Designing a nanobody against a Collinsella transcriptional regulator

A helical histidine, able both to pack against rings and to form hydrogen bonds, sits at the heart of this site on a helix-turn-helix transcriptional regulator from Collinsella. All structures and outcomes here are computed predictions of the interface, not measurements.

Target: MTDVKESFAHNLRIFMAHADIKTAEELSAASGVSVYSIRNYLAKASTPSLESLAALGLALGCTPNDLMGWNTDEAA

Starting nanobody: QVQLQESGGGLVQAGGSLRLSCAASGTSYIIPVMGWYRQAPGKEREFVATILRNGYARYADSVKGRFTISRDNAKNTVYLQMNSLKPEDTAVYYCAVRAYDRGNYDRAYTYWGQGTQVTVSS

Here is the predicted structure of the unmutated complex.
């Protein structure tokens, strides 16, 4: 997956803002994912395990597709 | 547009209980966070509680241990169970949600209910 770290960091920030979560510490408290891991995702240094991806989506009220940037569009 | 419908306010004696409800409606909206705020006469609107989709809740210090927020994601409804009510809890209580349209997720907006009066008498 080319650019997955960049897409994840970008979309993580969007969906944090939608949930009114402003910091990695807040997201860690809400999701149970370590603050270290979240900071690495935001810094484009790593991507989540499947379990972490699920926990982040549940806390943020979004889907893995949202976080991956695989949203449906009208693309031909 | 998300529409909010609050219910459950009223008059209650100190030490009593009330349960507020707020149903959010709107086609294609995702609601990551729901909450309650309150405003007493002559005071600024203040945070009471919020809850995320997974059930993670936050409370103002003044209500911890007495109030419980919950949500039913299937109904897009948020509840506030208020126990051990005090005259200081007298206020208009507002439901608030952040919501976005999945077809246009660039921006989320905050929507407010009209408010429901809670009056706690001595």
């Amino acid at each position: 997956m080319t650019d997955v770290k960049e897409s994840f960091a970008h979309n993580l920030r969007i969906f944090m803002a939608h949930a009114d979560i402003k910091t990695a510490e807040e997201l860690s408290a809400a999701s149970g994912v370590s603050v270290y891991s979240i900071r690495n995702y935001l810094a484009k240094a790593s991507t989540p395990s499947l379990e972490s991806l699920a926990a982040l989506g549940l806390a943020l009220g979004c889907t893995p597709n949202d976080l991956m940037g695989w949203n449906t569009d009208e693309a031909a | 547009q998300v529409q909010l419908q609050e219910s459950g306010g009223g008059l209650v004696q100190a030490g009593g209980s009330l349960r507020l409800s707020c149903a959010a409606s709107g086609t294609s909206y995702i609601i990551p966070v729901m909450g309650w705020y309150r405003q007493a006469p002559g005071k600024e609107r203040e945070f009471v509680a919020t809850i995320l989709r997974n059930g993670y809740a936050r409370y103002a210090d003044s209500v911890k241990g007495r109030f419980t927020i919950s949500r039913d994601n299937a109904k897009n409804t948020v509840y506030l169970q208020m126990n051990s009510l005090k005259p200081e809890d007298t206020a208009v209580y507002y439901c608030a949600v952040r919501a976005y349209d999945r077809g246009n997720y660039d921006r989320a907006y905050t929507y407010w209910g009209q408010g429901t009066q809670v009056t706690v008498s001595s």

Numbering runs sequentially along each chain, not by an antibody scheme. Every mutation is in the binder, in loop CDR1, CDR2 or CDR3, and is made on the parent, the best design so far.

Q: Does tryptophan in place of Leu52 improve predicted binding?

A: No, it is a large regression. In CDR2, Leu52 only brushes the target's Ala19, Ile21, Ala30 and Ala59. With tryptophan no reliable complex emerges, perhaps because its double ring needs more room than this spot offers.

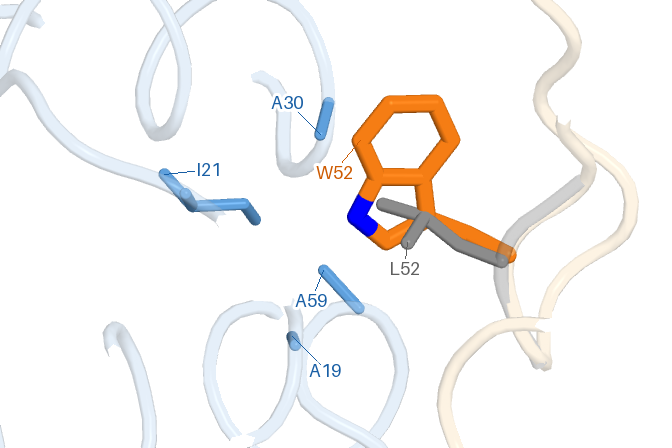
Tryptophan (orange) in place of Leu52 (gray), overlaid on the parent's pose, with target Ala19, Ile21, Ala30 and Ala59 (blue). Throughout, dashed lines are the polar contacts of just the one model drawn; the text goes by what most predictions agree on, which may be fewer bonds.

Q: Would ordering phenylalanine in place of both Tyr56 and Tyr100, and glycine in place of Arg102, give me a better binder?

A: No, a far worse one is predicted, with no trustworthy placement. The parent's Tyr56 rests on target Ala29 and Ala30, and its Tyr100 on target Phe15 and His18. Both lose their hydroxyls, while glycine cannot make Arg102's salt bridge to target Asp66. Any of these losses could matter.

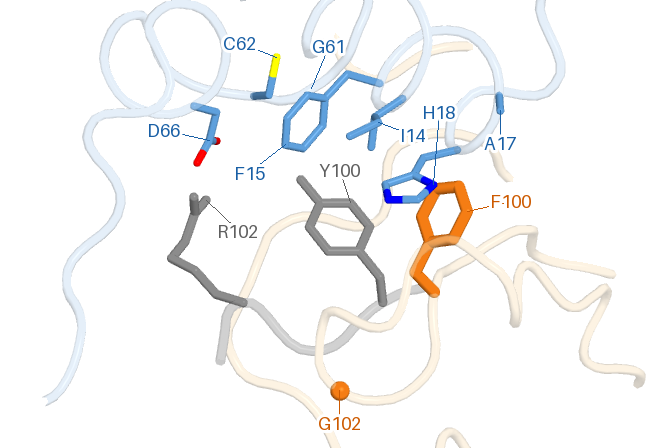
Phenylalanine in place of Tyr100 and glycine in place of Arg102, overlaid on the parent's pose, with target Phe15, His18 and Asp66.

Q: Briefly, how does arginine in place of Leu52 change binding?

A: It sharply erodes predicted binding, leaving the docking uncertain. Leucine's light contacts are with nonpolar target residues, which probably accommodate a long, charged side chain poorly.

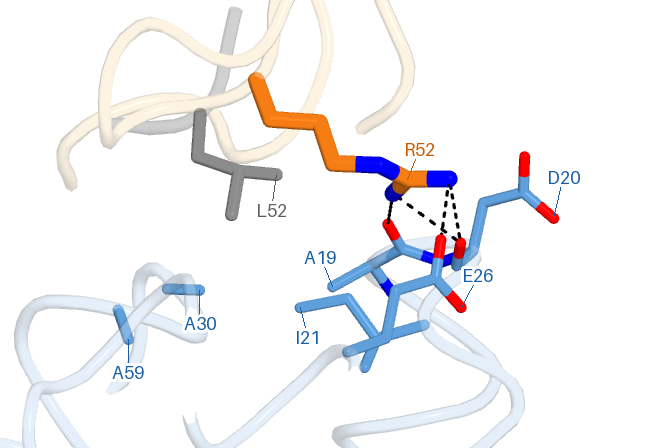
Arginine in place of Leu52, with target Ala19, Asp20, Ile21 and Glu26.

Q: What does leucine in place of Pro32 do to binding?

A: It severely impairs modelled binding. Pro32 in CDR1 nestles against target His18 and Ala19, whereas the leucine design finds no convincing fit. Both residues are nonpolar, so proline's compact shape or rigid backbone may be what counts.

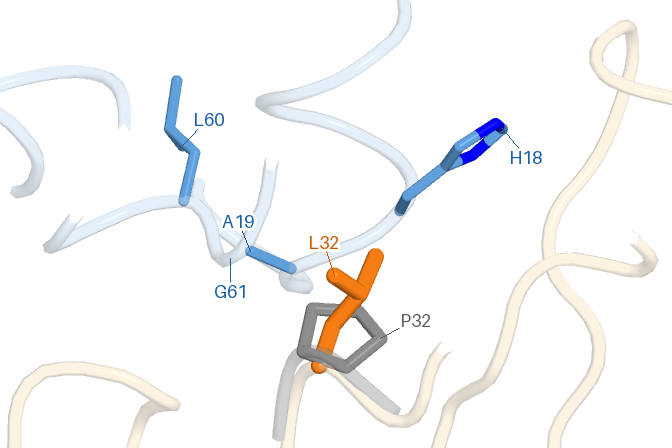
Leucine in place of Pro32, overlaid on the parent's pose, with target His18 and Ala19.

Q: Frankly, is leucine in place of both Ile30 and Tyr56, with methionine in place of Asn54, bad news?

A: Yes, predicted binding suffers greatly, and the new contacts cannot be read reliably. In the parent, Ile30 grazes target Gly61 and Tyr56 covers the alanine pair. Asn54 hydrogen-bonds to the target's Ala30 backbone and leans on its Leu58 and Ala59. Methionine is unlikely to keep that bond, though its effect is not isolated.

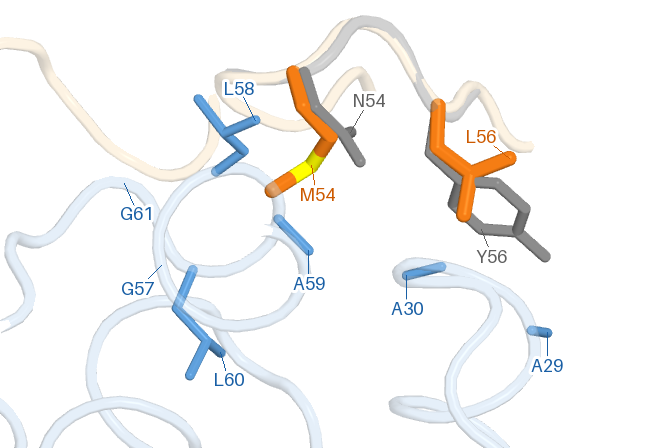
Methionine in place of Asn54 and leucine in place of Tyr56, overlaid on the parent's pose, with target Ala29, Ala30 and Leu58.

Q: With glutamine in place of Arg53 and methionine in place of Tyr56, would the complex be more or less stable?

A: Much less stable, by prediction, with no dependable arrangement. In the parent's CDR2, Arg53 lies against target Gly61 and Tyr56 against target Ala29 and Ala30. Such small residues offer a shallow surface, which a long arginine and a flat ring may cover better.

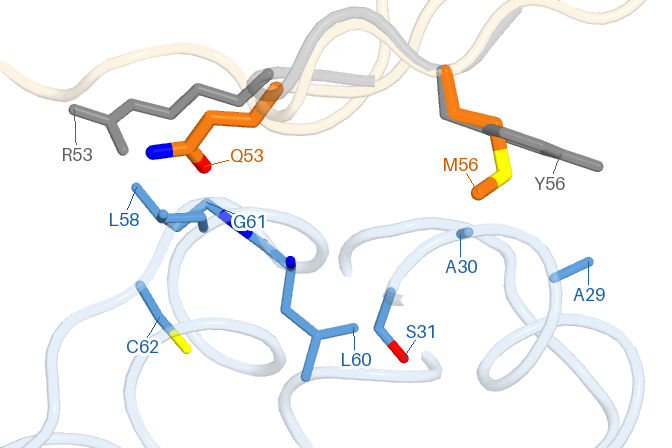
Glutamine in place of Arg53 and methionine in place of Tyr56, overlaid on the parent's pose, with target Ala29, Ala30 and Gly61.

Q: Do proline in place of Arg53, lysine in place of Arg102 and tryptophan in place of Tyr105 improve binding?

A: No, the prediction is a steep regression without a clear binding mode. The parent's Tyr105, in CDR3, fits against target Ile14, Phe15 and Asn71, where tryptophan may be too large. Proline could also distort CDR2, and lysine, though still positive, has less reach toward target Asp66.

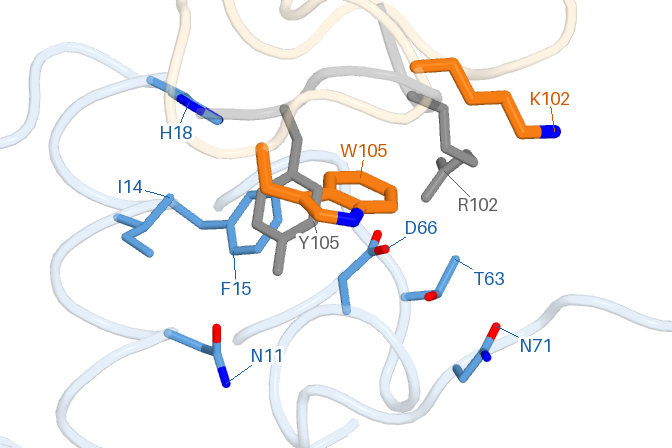
Tryptophan in place of Tyr105 and lysine in place of Arg102, with target Ile14, Phe15, Asp66 and Asn71.

Q: Would phenylalanine in place of Tyr56 and glutamate in place of Arg102 give me a better binder?

A: No, a much worse one is expected, and its position on the target is unresolved. Glutamate puts a negative charge where arginine pairs with target Asp66, so repulsion is plausible. Losing the hydroxyl from the ring over target Ala29 and Ala30 may also contribute.

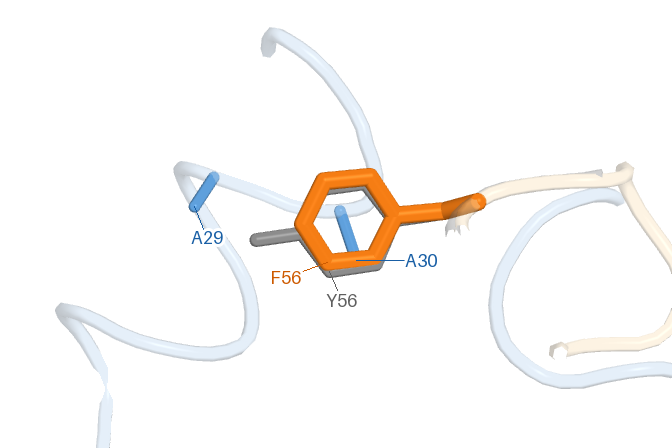
Phenylalanine in place of Tyr56, overlaid on the parent's pose, with target Ala29 and Ala30.

Q: How does glutamate in place of Asp106 change binding?

A: It boosts predicted binding. Asp106 in CDR3 has no lasting contact with the target. Glutamate keeps the charge, adds a carbon and just reaches target Ile14 and His18, a light touch that may explain the gain. This design becomes the parent.

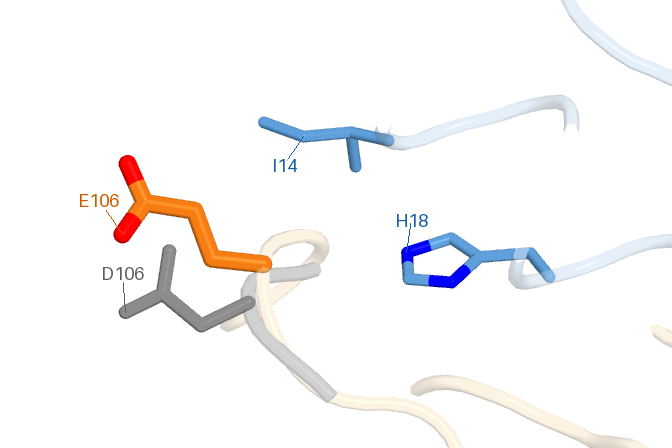
Glutamate in place of Asp106, with target Ile14 and His18.

Q: What do glutamate in place of Pro32 and proline in place of Tyr105 do to binding?

A: They badly impair computed binding, and no credible complex results. The parent's Pro32 meets target His18 and Ala19, while Tyr105 contacts target Phe15 and hydrogen-bonds through its own backbone to His18. Proline lacks both the aromatic ring and a backbone NH, so the mutations may disturb both loops around the histidine.

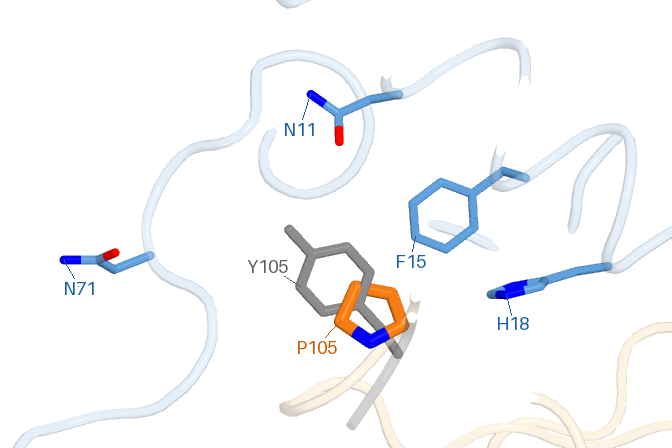
Proline in place of Tyr105, with target Phe15 and His18.

Q: Honestly, are phenylalanine in place of Asn54, glutamate in place of Tyr56 and glutamine in place of Arg107 bad news?

A: Yes, predicted binding falls steeply, and the binder cannot be placed with confidence. Phenylalanine cannot reproduce Asn54's hydrogen bond to target Ala30, and glutamate seems ill suited to the alanines under Tyr56. Arg107 only skims target His18, but its share of the effect is unknown.

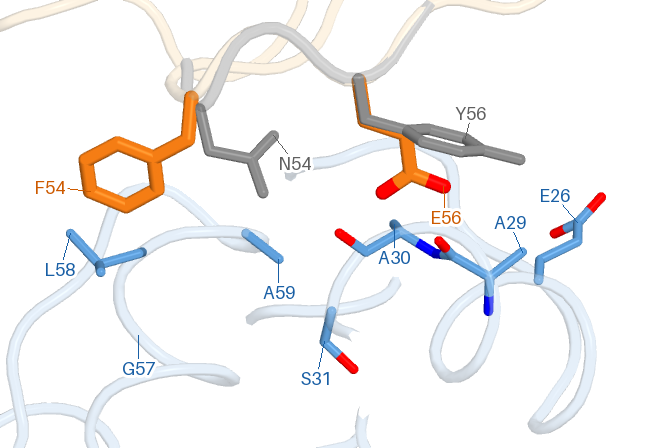
Phenylalanine in place of Asn54 and glutamate in place of Tyr56, overlaid on the parent's pose, with target Ala29, Ala30 and Leu58.

Q: With arginine in place of Gly103 and phenylalanine in place of Tyr105, would the complex be more or less stable?

A: More stable, as modelled. Phe105 keeps the contact with target Phe15 and the backbone bond to His18, and adds packing against target Ile14. Neither residue at binder position 103 steadily touches the target, although replacing glycine might stiffen CDR3. The credit cannot be divided, and both mutations enter the parent.

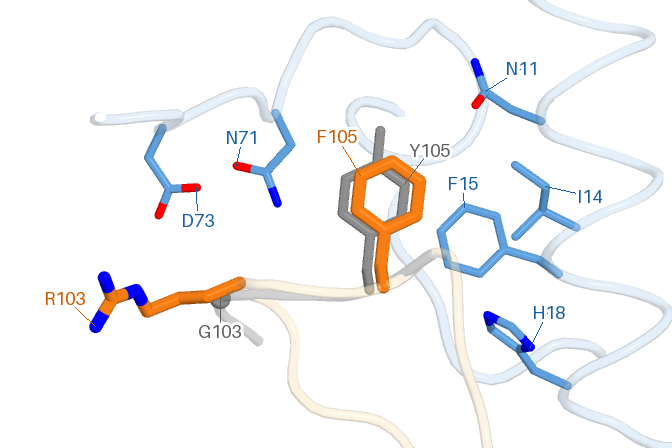
Arginine in place of Gly103 and phenylalanine in place of Tyr105, with target Ile14, Phe15 and His18.

Q: Are phenylalanine in place of Tyr29, tryptophan in place of Tyr100 and tyrosine in place of Phe105 an improvement?

A: Yes, predicted binding improves. Trp100 offers a broader ring to the same target residues, Phe15 and His18. Tyr105 keeps phenylalanine's contacts and adds target Asn71, while binder position 29 makes no steady contact before or after. Fuller aromatic packing may help, but no mutation is tested alone. All three are carried forward.

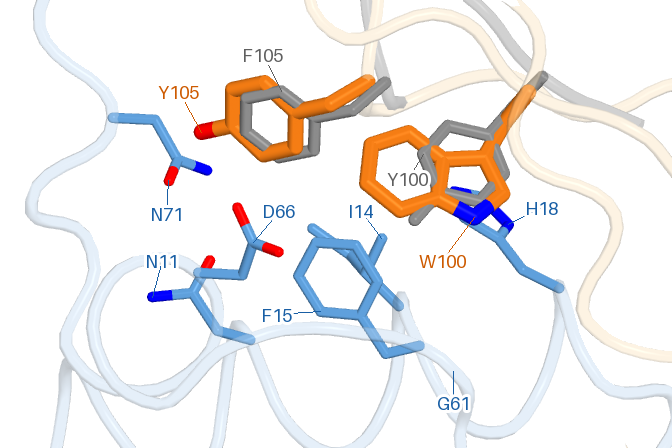
Tryptophan in place of Tyr100 and tyrosine in place of Phe105, with target Phe15, His18 and Asn71.

Q: Would ordering histidine in place of Asn54, phenylalanine in place of Arg102 and threonine in place of Tyr105 get me a better binder?

A: No, a far worse one is predicted. His54 keeps target Leu58 but loses Ala59 and the Ala30 hydrogen bond. Phe102 trades the salt bridge for contact with target Thr72, and Thr105 gives up target Ile14 and Asn71. The binder's Glu106 settles against Ile14, apparently too little to compensate.

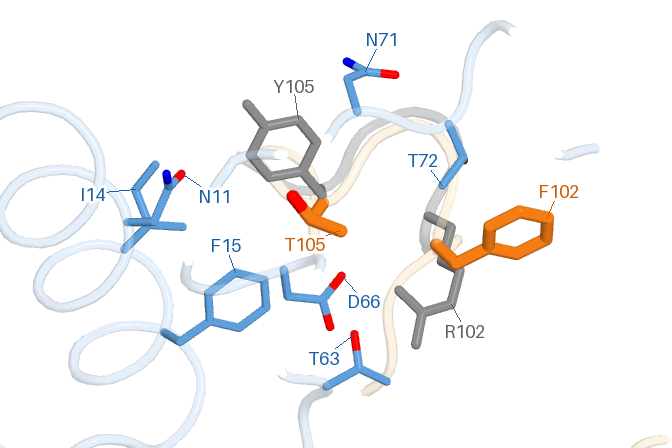
Phenylalanine in place of Arg102 and threonine in place of Tyr105, with target Phe15, Asp66 and Thr72.

Q: In short, how does glutamate in place of Pro32, by itself, change binding?

A: It strongly erodes predicted binding. Glu32 still meets target His18 and Ala19. The binder's Arg98 stops packing against His18, but Tyr105 gains a hydrogen bond to target Asn11 and Glu106 presses on target Ile14. These contacts hardly explain the drop, which may reflect lost rigidity.

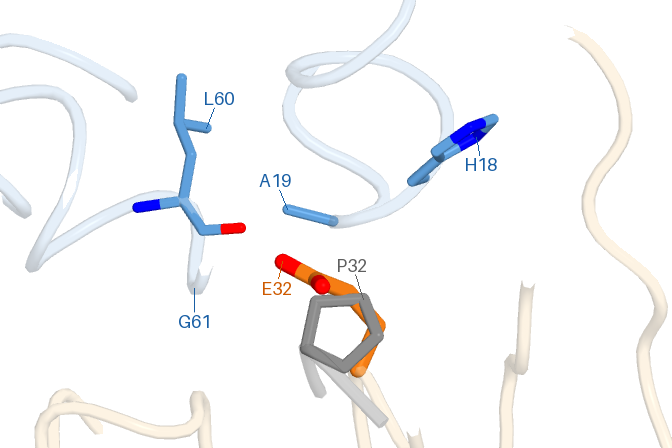
Glutamate in place of Pro32, with target His18 and Ala19.

Q: What do alanine in place of Ile30 and serine in place of Asn54 do to binding?

A: They greatly impair modelled binding. The new alanine grazes target Gly61 as isoleucine does. Serine, perhaps too short, keeps target Leu58 but loses Ala59 and the bond to the target's Ala30 backbone. Elsewhere, the binder's Trp100 gains target Cys62, while Arg98 loses its packing against target His18.

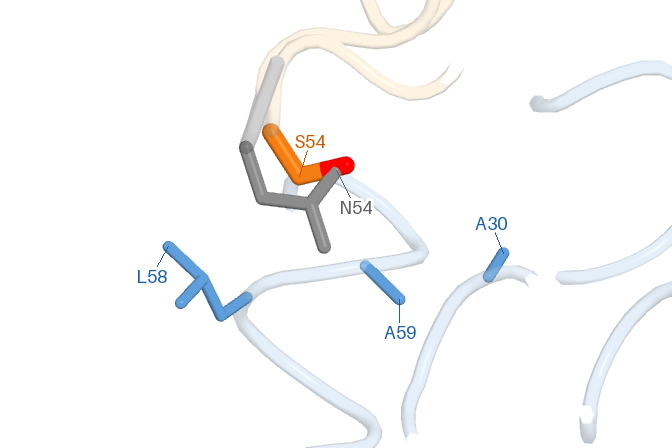
Serine in place of Asn54, with target Ala30, Leu58 and Ala59.

Q: Plainly, are asparagine in place of Pro32 and methionine in place of Tyr56 bad news?

A: Yes, predicted binding suffers heavily. Asn32 exchanges packing against target His18 and Ala19 for a hydrogen bond to the target's Leu60 backbone, and Met56 holds target Ala30 but loses Ala29. The binder's Tyr105 also bonds to target Asn11, yet the new bonds seem not to repay the lost fit.

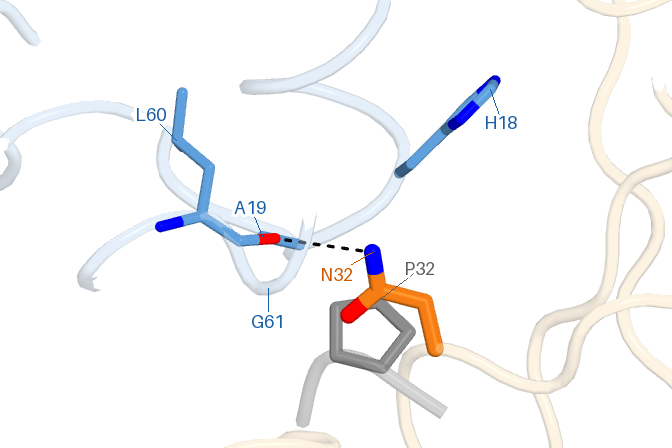
Asparagine in place of Pro32, with target His18, Ala19 and Leu60.

Q: With serine in place of Pro32, histidine in place of Val33 and isoleucine in place of Leu52, would the complex be more or less stable?

A: Far less stable, as computed. Ser32 and His33 both hydrogen-bond to the target's His18 backbone, while the binder's Arg98 loses its bonds to that backbone and to target Ala17, suggesting a costly displacement. Ser32 also loses target Ala19. Gains such as Ile52's firmer contact with target Ala59 and a salt bridge from binder Arg58 to target Asp20 do not rescue the design.

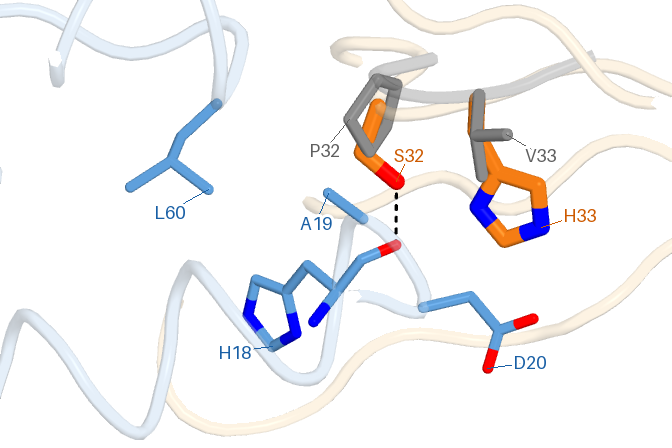
Serine in place of Pro32 and histidine in place of Val33, with target His18, Ala19 and Asp20.

The best design overall carries Phe29, Trp100, Arg103 and Glu106, and is predicted to bind far better than the start, with a confidently modelled interface.

Final nanobody: QVQLQESGGGLVQAGGSLRLSCAASGTSFIIPVMGWYRQAPGKEREFVATILRNGYARYADSVKGRFTISRDNAKNTVYLQMNSLKPEDTAVYYCAVRAWDRRNYERAYTYWGQGTQVTVSS

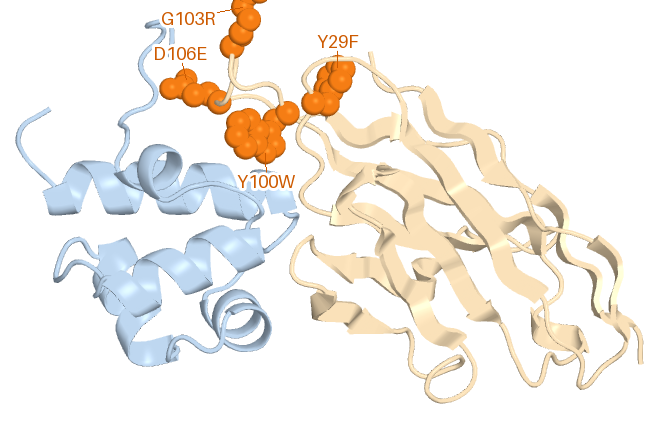
The final complex, with the target pale blue, the binder pale orange and side chains that differ from the start as orange spheres.

The predictions favor a binder that surrounds the target's His18 and nearby Phe15. That means aromatic rings at binder positions 100 and 105, best seen as tryptophan and tyrosine, a compact proline at 32, Arg98 bonding to the target backbone, and glutamate's reach at 106. Further out, the favored designs keep Asn54 for its hydrogen bond, Tyr56 over the alanines, and Arg58 and Arg102 paired with target Glu26 and Asp66, though none of these is tested alone.

The clearest things to avoid are replacing Pro32 and putting tryptophan or arginine at 52. Combinations that alter Asn54, Tyr56 or Arg102 also fare poorly, as do those that gain hydrogen bonds at the expense of the existing fit around the histidine.